The binder covered a surface of the Terrabacteria group protein annotated as "Pathogenicity locus" that comprised a loop with exposed backbone, neighbouring helices and a pair of tryptophans. Every structure and binding outcome described here was predicted, not measured.

Target sequence: MKSELTKIPGIGNNMAEHLIKAGYPTIESLKGKSPDDVYAADCAAQGVIVDRCALYCYRLALHYADHGGQLPPNKQNWWDWKG

Starting minibinder, 94 residues: GPKKMFLEVTFDGNKVSEEDALSITVEKDGKTYQKFIAEFALDPDNPTITRDGDTATIRVEVLKEVYEEHMKPDFELVEEELKEAGVTIRLVEQ

On the binder's third strand, Thr32 and Gln34 made backbone hydrogen bonds to the target loop bearing Ile49 and Asp51, while Phe36 lay against target Met15, His18, Val50, Asp51 and Ala54. Binder Phe40, Leu63, Val66 and His70 gathered around target Trp78 and Trp79. Each round introduced mutations into the reference, the best binder so far.

## Round 1

With Gln34Asn/Phe40Gln, the binder was predicted to bind less avidly. The shorter Asn34 kept its backbone bonds but lost target Val48. In the binder's loop, Gln40 hydrogen-bonded to target Asp51 but gave up Cys57, suggesting that a polar bond did not repay the lost packing.

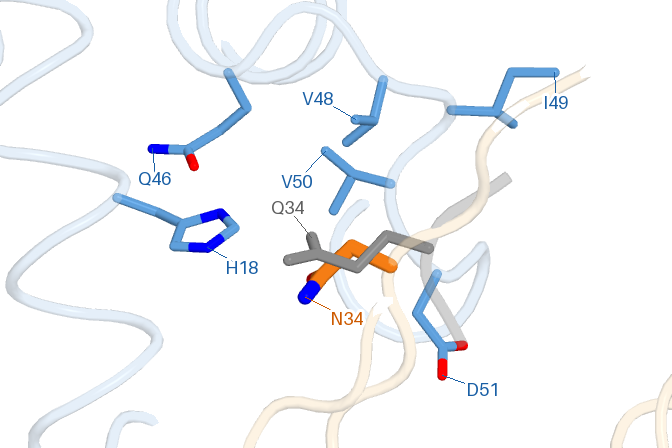
Gln34Asn near target Val48, Ile49 and Asp51, with the old side chain gray, the new orange and target residues blue. Throughout, dashed lines are the polar contacts of just the one model drawn; only those that persist from model to model count as bonds in the text.

## Round 2

The Asp20Leu/Gln34Val/Glu39Gln variant's computed affinity was far lower than the reference's. Loop position 20 had no lasting contact, and Val34 preserved the strand's contacts. The visible change was at loop position 39, which traded its hydrogen bond with target Asn14 for one with the Gly10 backbone.

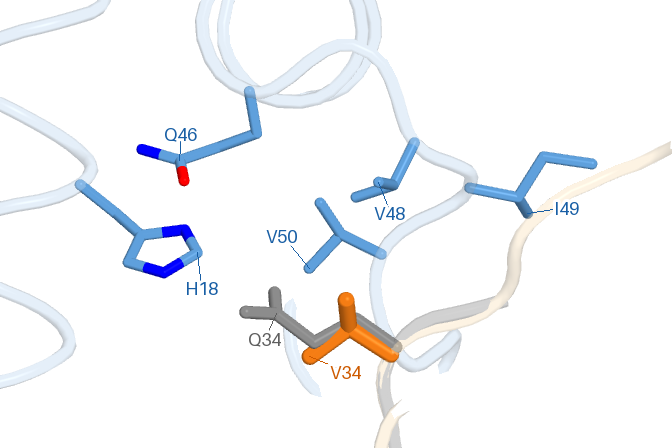
Gln34Val beside target Val48, Ile49 and Val50.

## Round 3

The prediction for Glu39Asn/Asp45Thr, in short, was worse binding. Asn39 retained target Met15 but lost Asn14, and Thr45 left target Gly12 and Asn13 for Lys2. The binder loop's lost hydrogen bonds plausibly contributed.

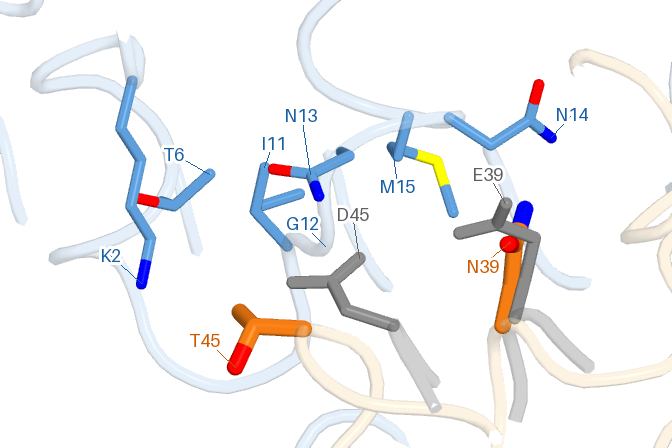
Glu39Asn/Asp45Thr with target Lys2, Gly12, Asn13, Asn14 and Met15.

## Round 4

After Phe40Ala/Leu63Ala, modelled binding was reduced. Phe40 had touched target Asp51, Cys53, Cys57 and Trp78, and Leu63, on the binder's fifth strand, had met target Trp79. Neither alanine kept these contacts, presumably because a methyl group was too short.

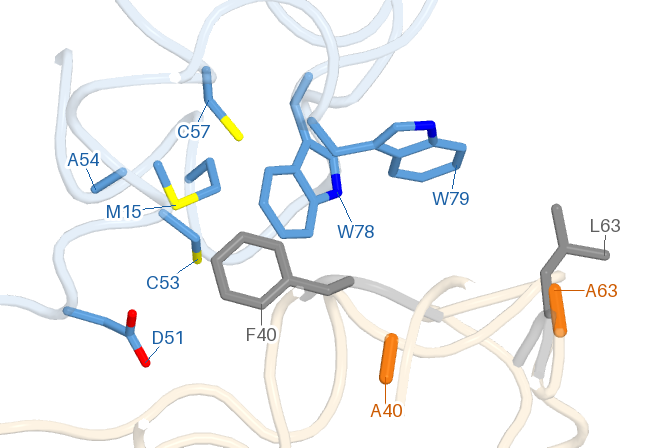
Phe40Ala/Leu63Ala with target Cys53, Cys57, Trp78 and Trp79.

## Round 5

As for Asp74Ser/Phe75Tyr, the binder ended up with better predicted binding. Asp74, in its first helix, had held a negative charge near target Asp51, and neutral serine probably relieved the repulsion. Position 75 made no steady contact before or after, though it could have contributed. Both mutations entered the reference.

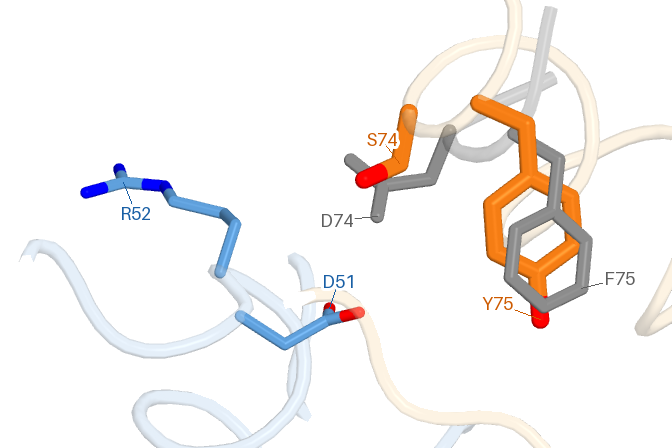
Asp74Ser/Phe75Tyr near target Asp51 and Arg52.

## Round 6

Calculations indicated that Tyr33Val/Val66Trp strongly disfavored complex formation. Strand position 33 still met target Ile49, and helix position 66 still met both target tryptophans. These unchanged partners left the decline unexplained.

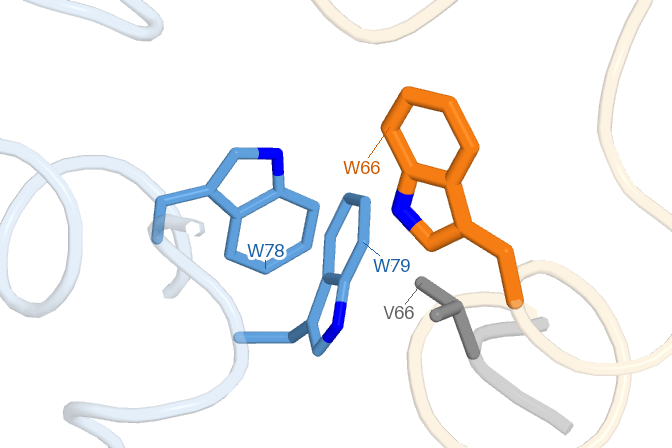
Val66Trp beside target Trp78 and Trp79.

## Round 7

With Gln34Met/Phe36Lys, the binder was expected to bind far less avidly. It shifted on the target, and both positions lost their contacts, backbone bonds included. A charged lysine probably suited the largely nonpolar site around target Met15, Val50 and Ala54 poorly.

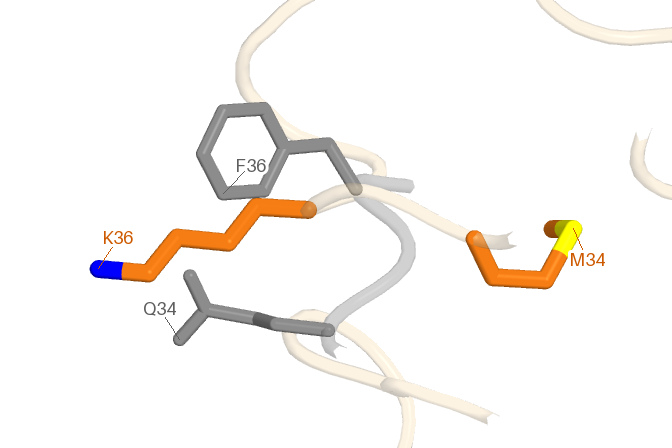
Gln34Met/Phe36Lys, with the old binder overlaid on the new pose and no target residue near enough to draw.

## Round 8

The Tyr33Phe/Lys35Asn variant's predicted affinity was lower than the reference's. Phe33 kept target Ile49, and strand position 35 still only grazed target Asp51. Removing a positive charge near that aspartate may have mattered, but the contacts gave no clear cause.

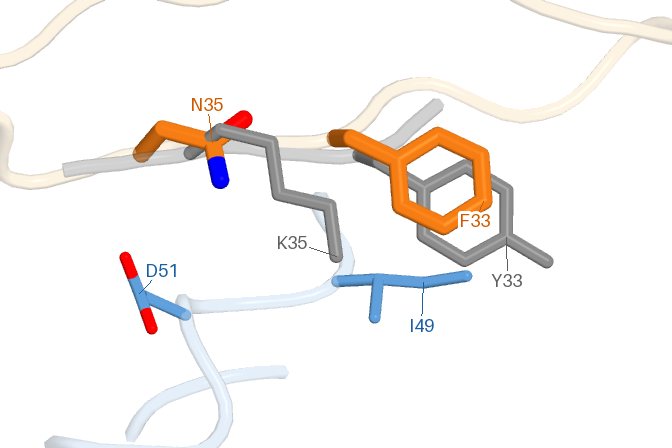
Tyr33Phe/Lys35Asn with target Ile49 and Asp51.

## Round 9

For Asp45Thr/Leu63Arg, the computed verdict was worse binding. Position 45 remained at the fringe of target Asn13, and Arg63 still lay against target Trp79. That ring may have preferred an uncharged partner, although the arginine was not tested alone.

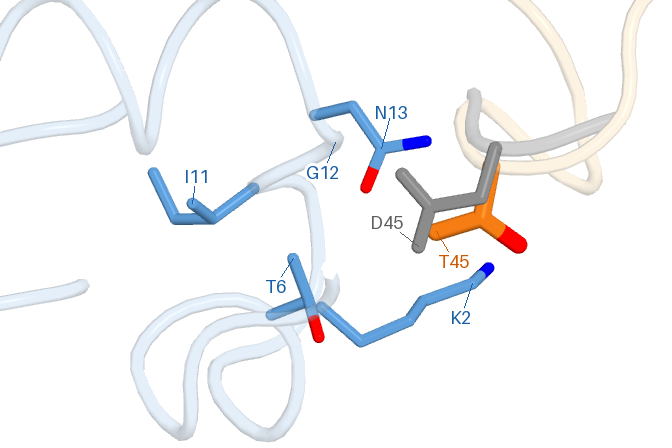
Asp45Thr near target Gly12 and Asn13, with the old binder overlaid on the new pose.

## Round 10

After Phe40Arg/Val66Tyr, predicted binding was greatly reduced. Arg40 bonded to the target's Gly10 backbone but lost Asp51 and Cys57. Tyr66 kept both target tryptophans, while binder Leu63 lost target Trp79. Charge at 40 or bulk at 66 may have disturbed this nonpolar cluster.

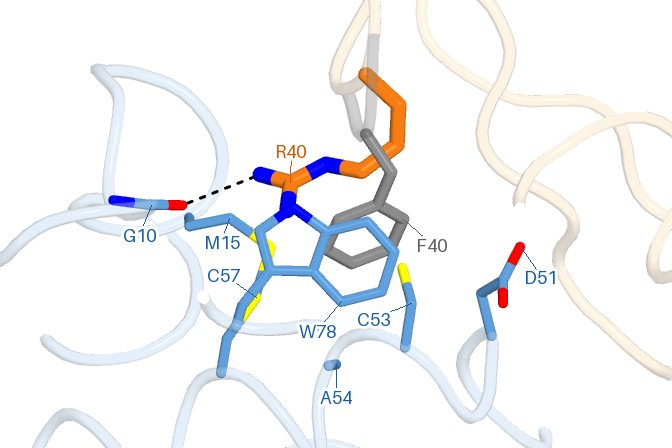
Phe40Arg with target Gly10, Cys53, Cys57 and Trp78.

## Round 11

As for Lys31Tyr/Tyr33Leu/His70Phe, modelled binding ended up far worse. Binder Lys31 and Tyr33 had rested on target Ile49, and the helical His70 on target Trp78, Trp79 and Lys82. The variant could not be placed reliably, so its contacts were unknown.

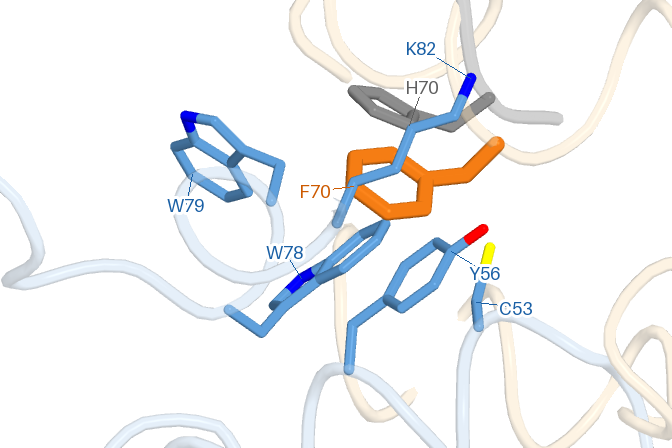
His70Phe near target Trp78, Trp79 and Lys82, with the variant overlaid on the earlier design's pose.

## Round 12

Calculations indicated that Lys35Asn/His70Ile disfavored complex formation. Ile70 kept the histidine's partners and added target Tyr56, while Asn35 only brushed target Asp51. The extra packing brought no net benefit, and losing the lysine's charge was again a possible cost.

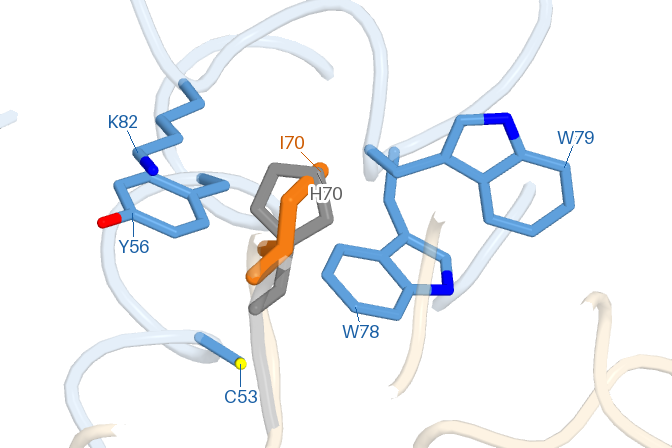
His70Ile with target Tyr56, Trp78, Trp79 and Lys82.

## Round 13

With Lys35Ile/Leu42Ala/Val66Leu, the binder was predicted to bind much less avidly. Positions 35 and 66 kept their partners, and loop position 42 had none. Elsewhere, binder Gln34 lost target Val48 and binder Phe40 lost target Asp51, hinting at an indirect effect on fit.

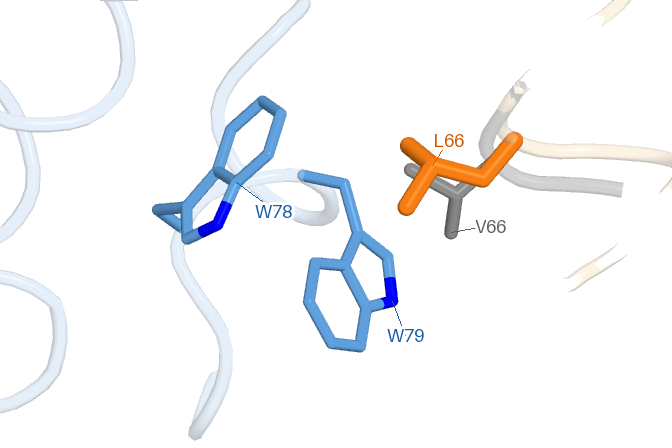
Val66Leu beside target Trp78 and Trp79.

## Round 14

The Glu18Val/Leu22Gly variant's computed affinity was higher than the reference's. Loop position 18 remained without steady contact. Gly22 gave up target Asn14, which binder Ala21 took over, while binder Phe36 gained target His18 and binder Pro44 gained target Gly12. Glycine's flexibility may have let the loop resettle. Both mutations were carried forward.

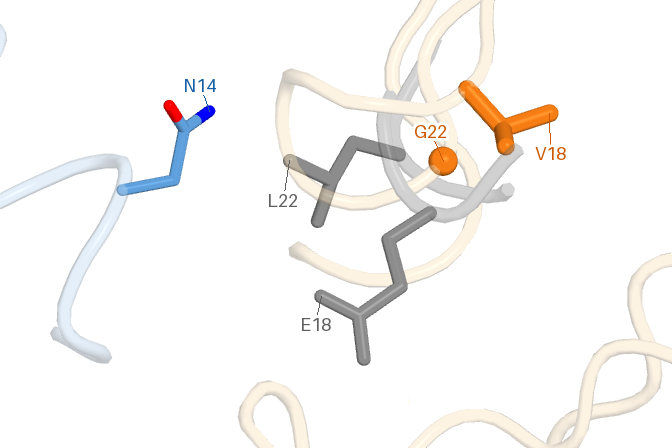
Glu18Val/Leu22Gly with target Asn14.

## Round 15

The prediction for Phe36Asn/Phe40Val, in short, was far worse binding. Asn36 retained only target Asp51, without the backbone bond, and Val40 only target Cys53 and Trp78. These smaller side chains probably left the nonpolar surface around target Met15 poorly covered.

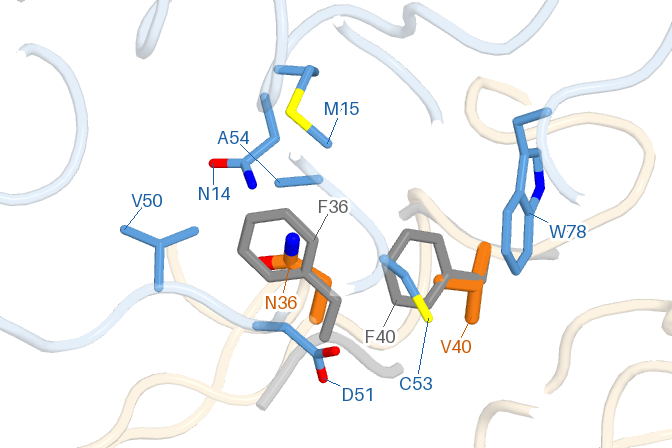
Phe36Asn/Phe40Val with target Met15, Asp51, Cys53 and Trp78.

## Round 16

After Phe36Met/Phe40Met/Leu63Trp, modelled binding was improved. Met36 kept all the phenylalanine's partners, Met40 only target Cys53 and Trp78, and Trp63 met target Trp79. Binder Glu39 and Asp45 lost hydrogen bonds to target Asn14 and Asn13. Pliable methionines or the broader ring may have fitted better, but no mutation was isolated. All three joined the reference.

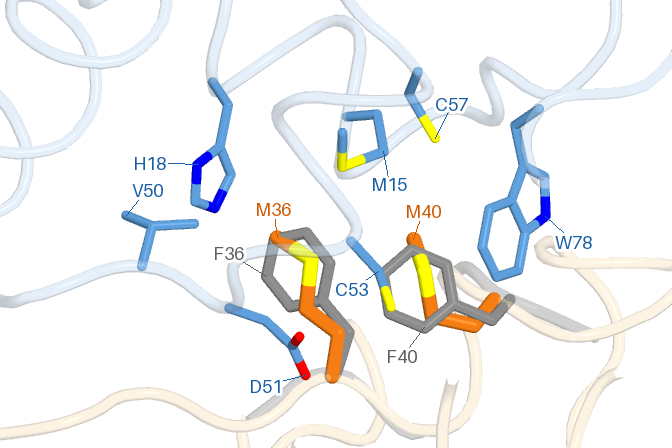
Phe36Met/Phe40Met with target Met15, His18, Val50, Cys53 and Trp78.

## Round 17

As for Gln34His/Met36Phe/Met71Tyr, predicted binding ended up far worse. His34 added target Val48, Phe36 kept the methionine's partners, and helix position 71 lost only a glancing contact with target Trp78. The contacts did not account for so large a decline.

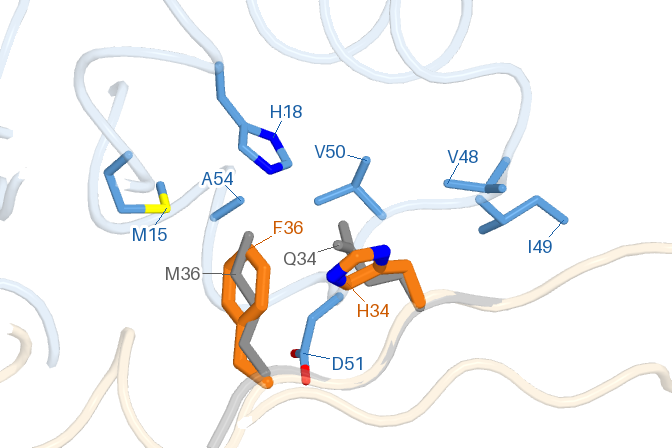
Gln34His/Met36Phe with target Met15, His18, Val48 and Asp51.

## Round 18

Calculations indicated that Glu69Trp/Tyr75Lys strongly disfavored complex formation. In the binder's helix, Trp69 gained target Trp79 and a backbone bond with Lys82, while Lys75 lost a slight contact with target Asp51. Binder Lys35 formed a salt bridge to that aspartate. Packing lost by the binder's loop on target Gly12, Asn14 and Cys53 may have outweighed the gains.

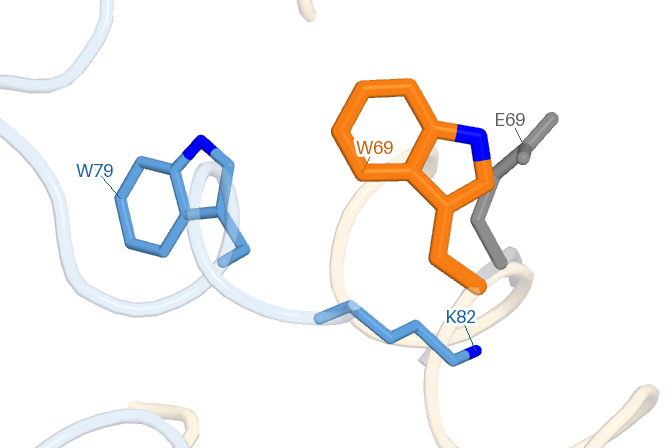
Glu69Trp beside target Trp79 and Lys82.

## Round 19

With Tyr33Leu/Met40Phe/His70Phe, the binder was expected to bind far less avidly. The replaced residues had covered target Ile49, Cys53, Trp78, Trp79 and Lys82, and no trustworthy arrangement emerged for the variant. Round 11 had shared both this result and Tyr33Leu/His70Phe, casting suspicion on that pair.

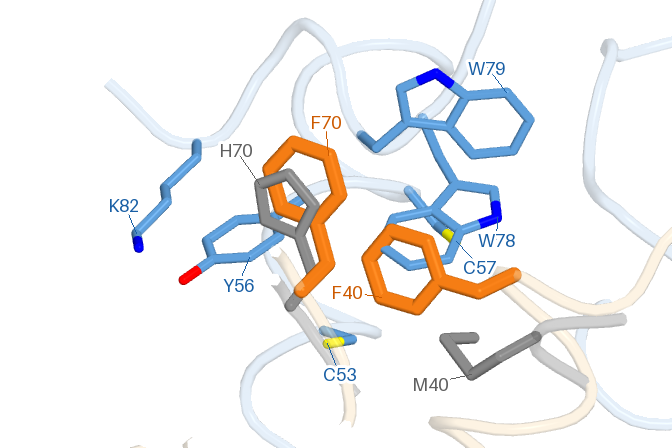
Met40Phe/His70Phe near target Cys53, Trp78 and Trp79, with the variant overlaid on the earlier design's pose.

## What the predictions favored

The best design came from round 16. It carried Glu18Val/Leu22Gly/Phe36Met/Phe40Met/Leu63Trp/Asp74Ser/Phe75Tyr and was predicted to bind far better than the starting design, through a confidently modelled interface.

Final sequence: GPKKMFLEVTFDGNKVSVEDAGSITVEKDGKTYQKMIAEMALDPDNPTITRDGDTATIRVEVWKEVYEEHMKPSYELVEEELKEAGVTIRLVEQ

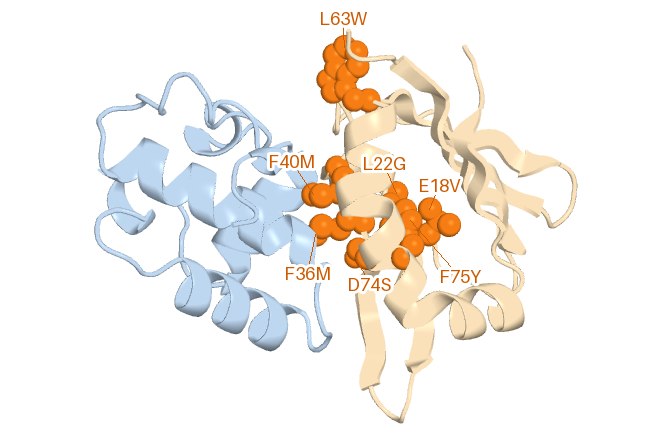
The final complex, with the target pale blue, the binder pale orange and side chains that differ from the start as orange spheres.

The predictions favored a binder strand paired through the backbone of residues 32 and 34 with target Ile49 and Asp51. Beside it, they favored sizeable nonpolar side chains at binder positions 36 and 40, facing target Met15, Val50, Cys53 and Trp78. Methionines served best, in combination with binder Trp63 against target Trp79. Variants with small, polar or charged residues at these three positions all fared worse.

The favored binder also kept Val66 and His70 against the target tryptophans, Tyr33 and Lys35 on its strand, and Glu39 and Asp45 near the target asparagines, although replacements were only tested alongside other mutations. Near target Asp51, the predictions favored avoiding a like charge, with a neutral serine at binder position 74. They gave no support to added bulk at binder position 66, or to new contacts gained at the expense of packing by the binder's loop around position 40.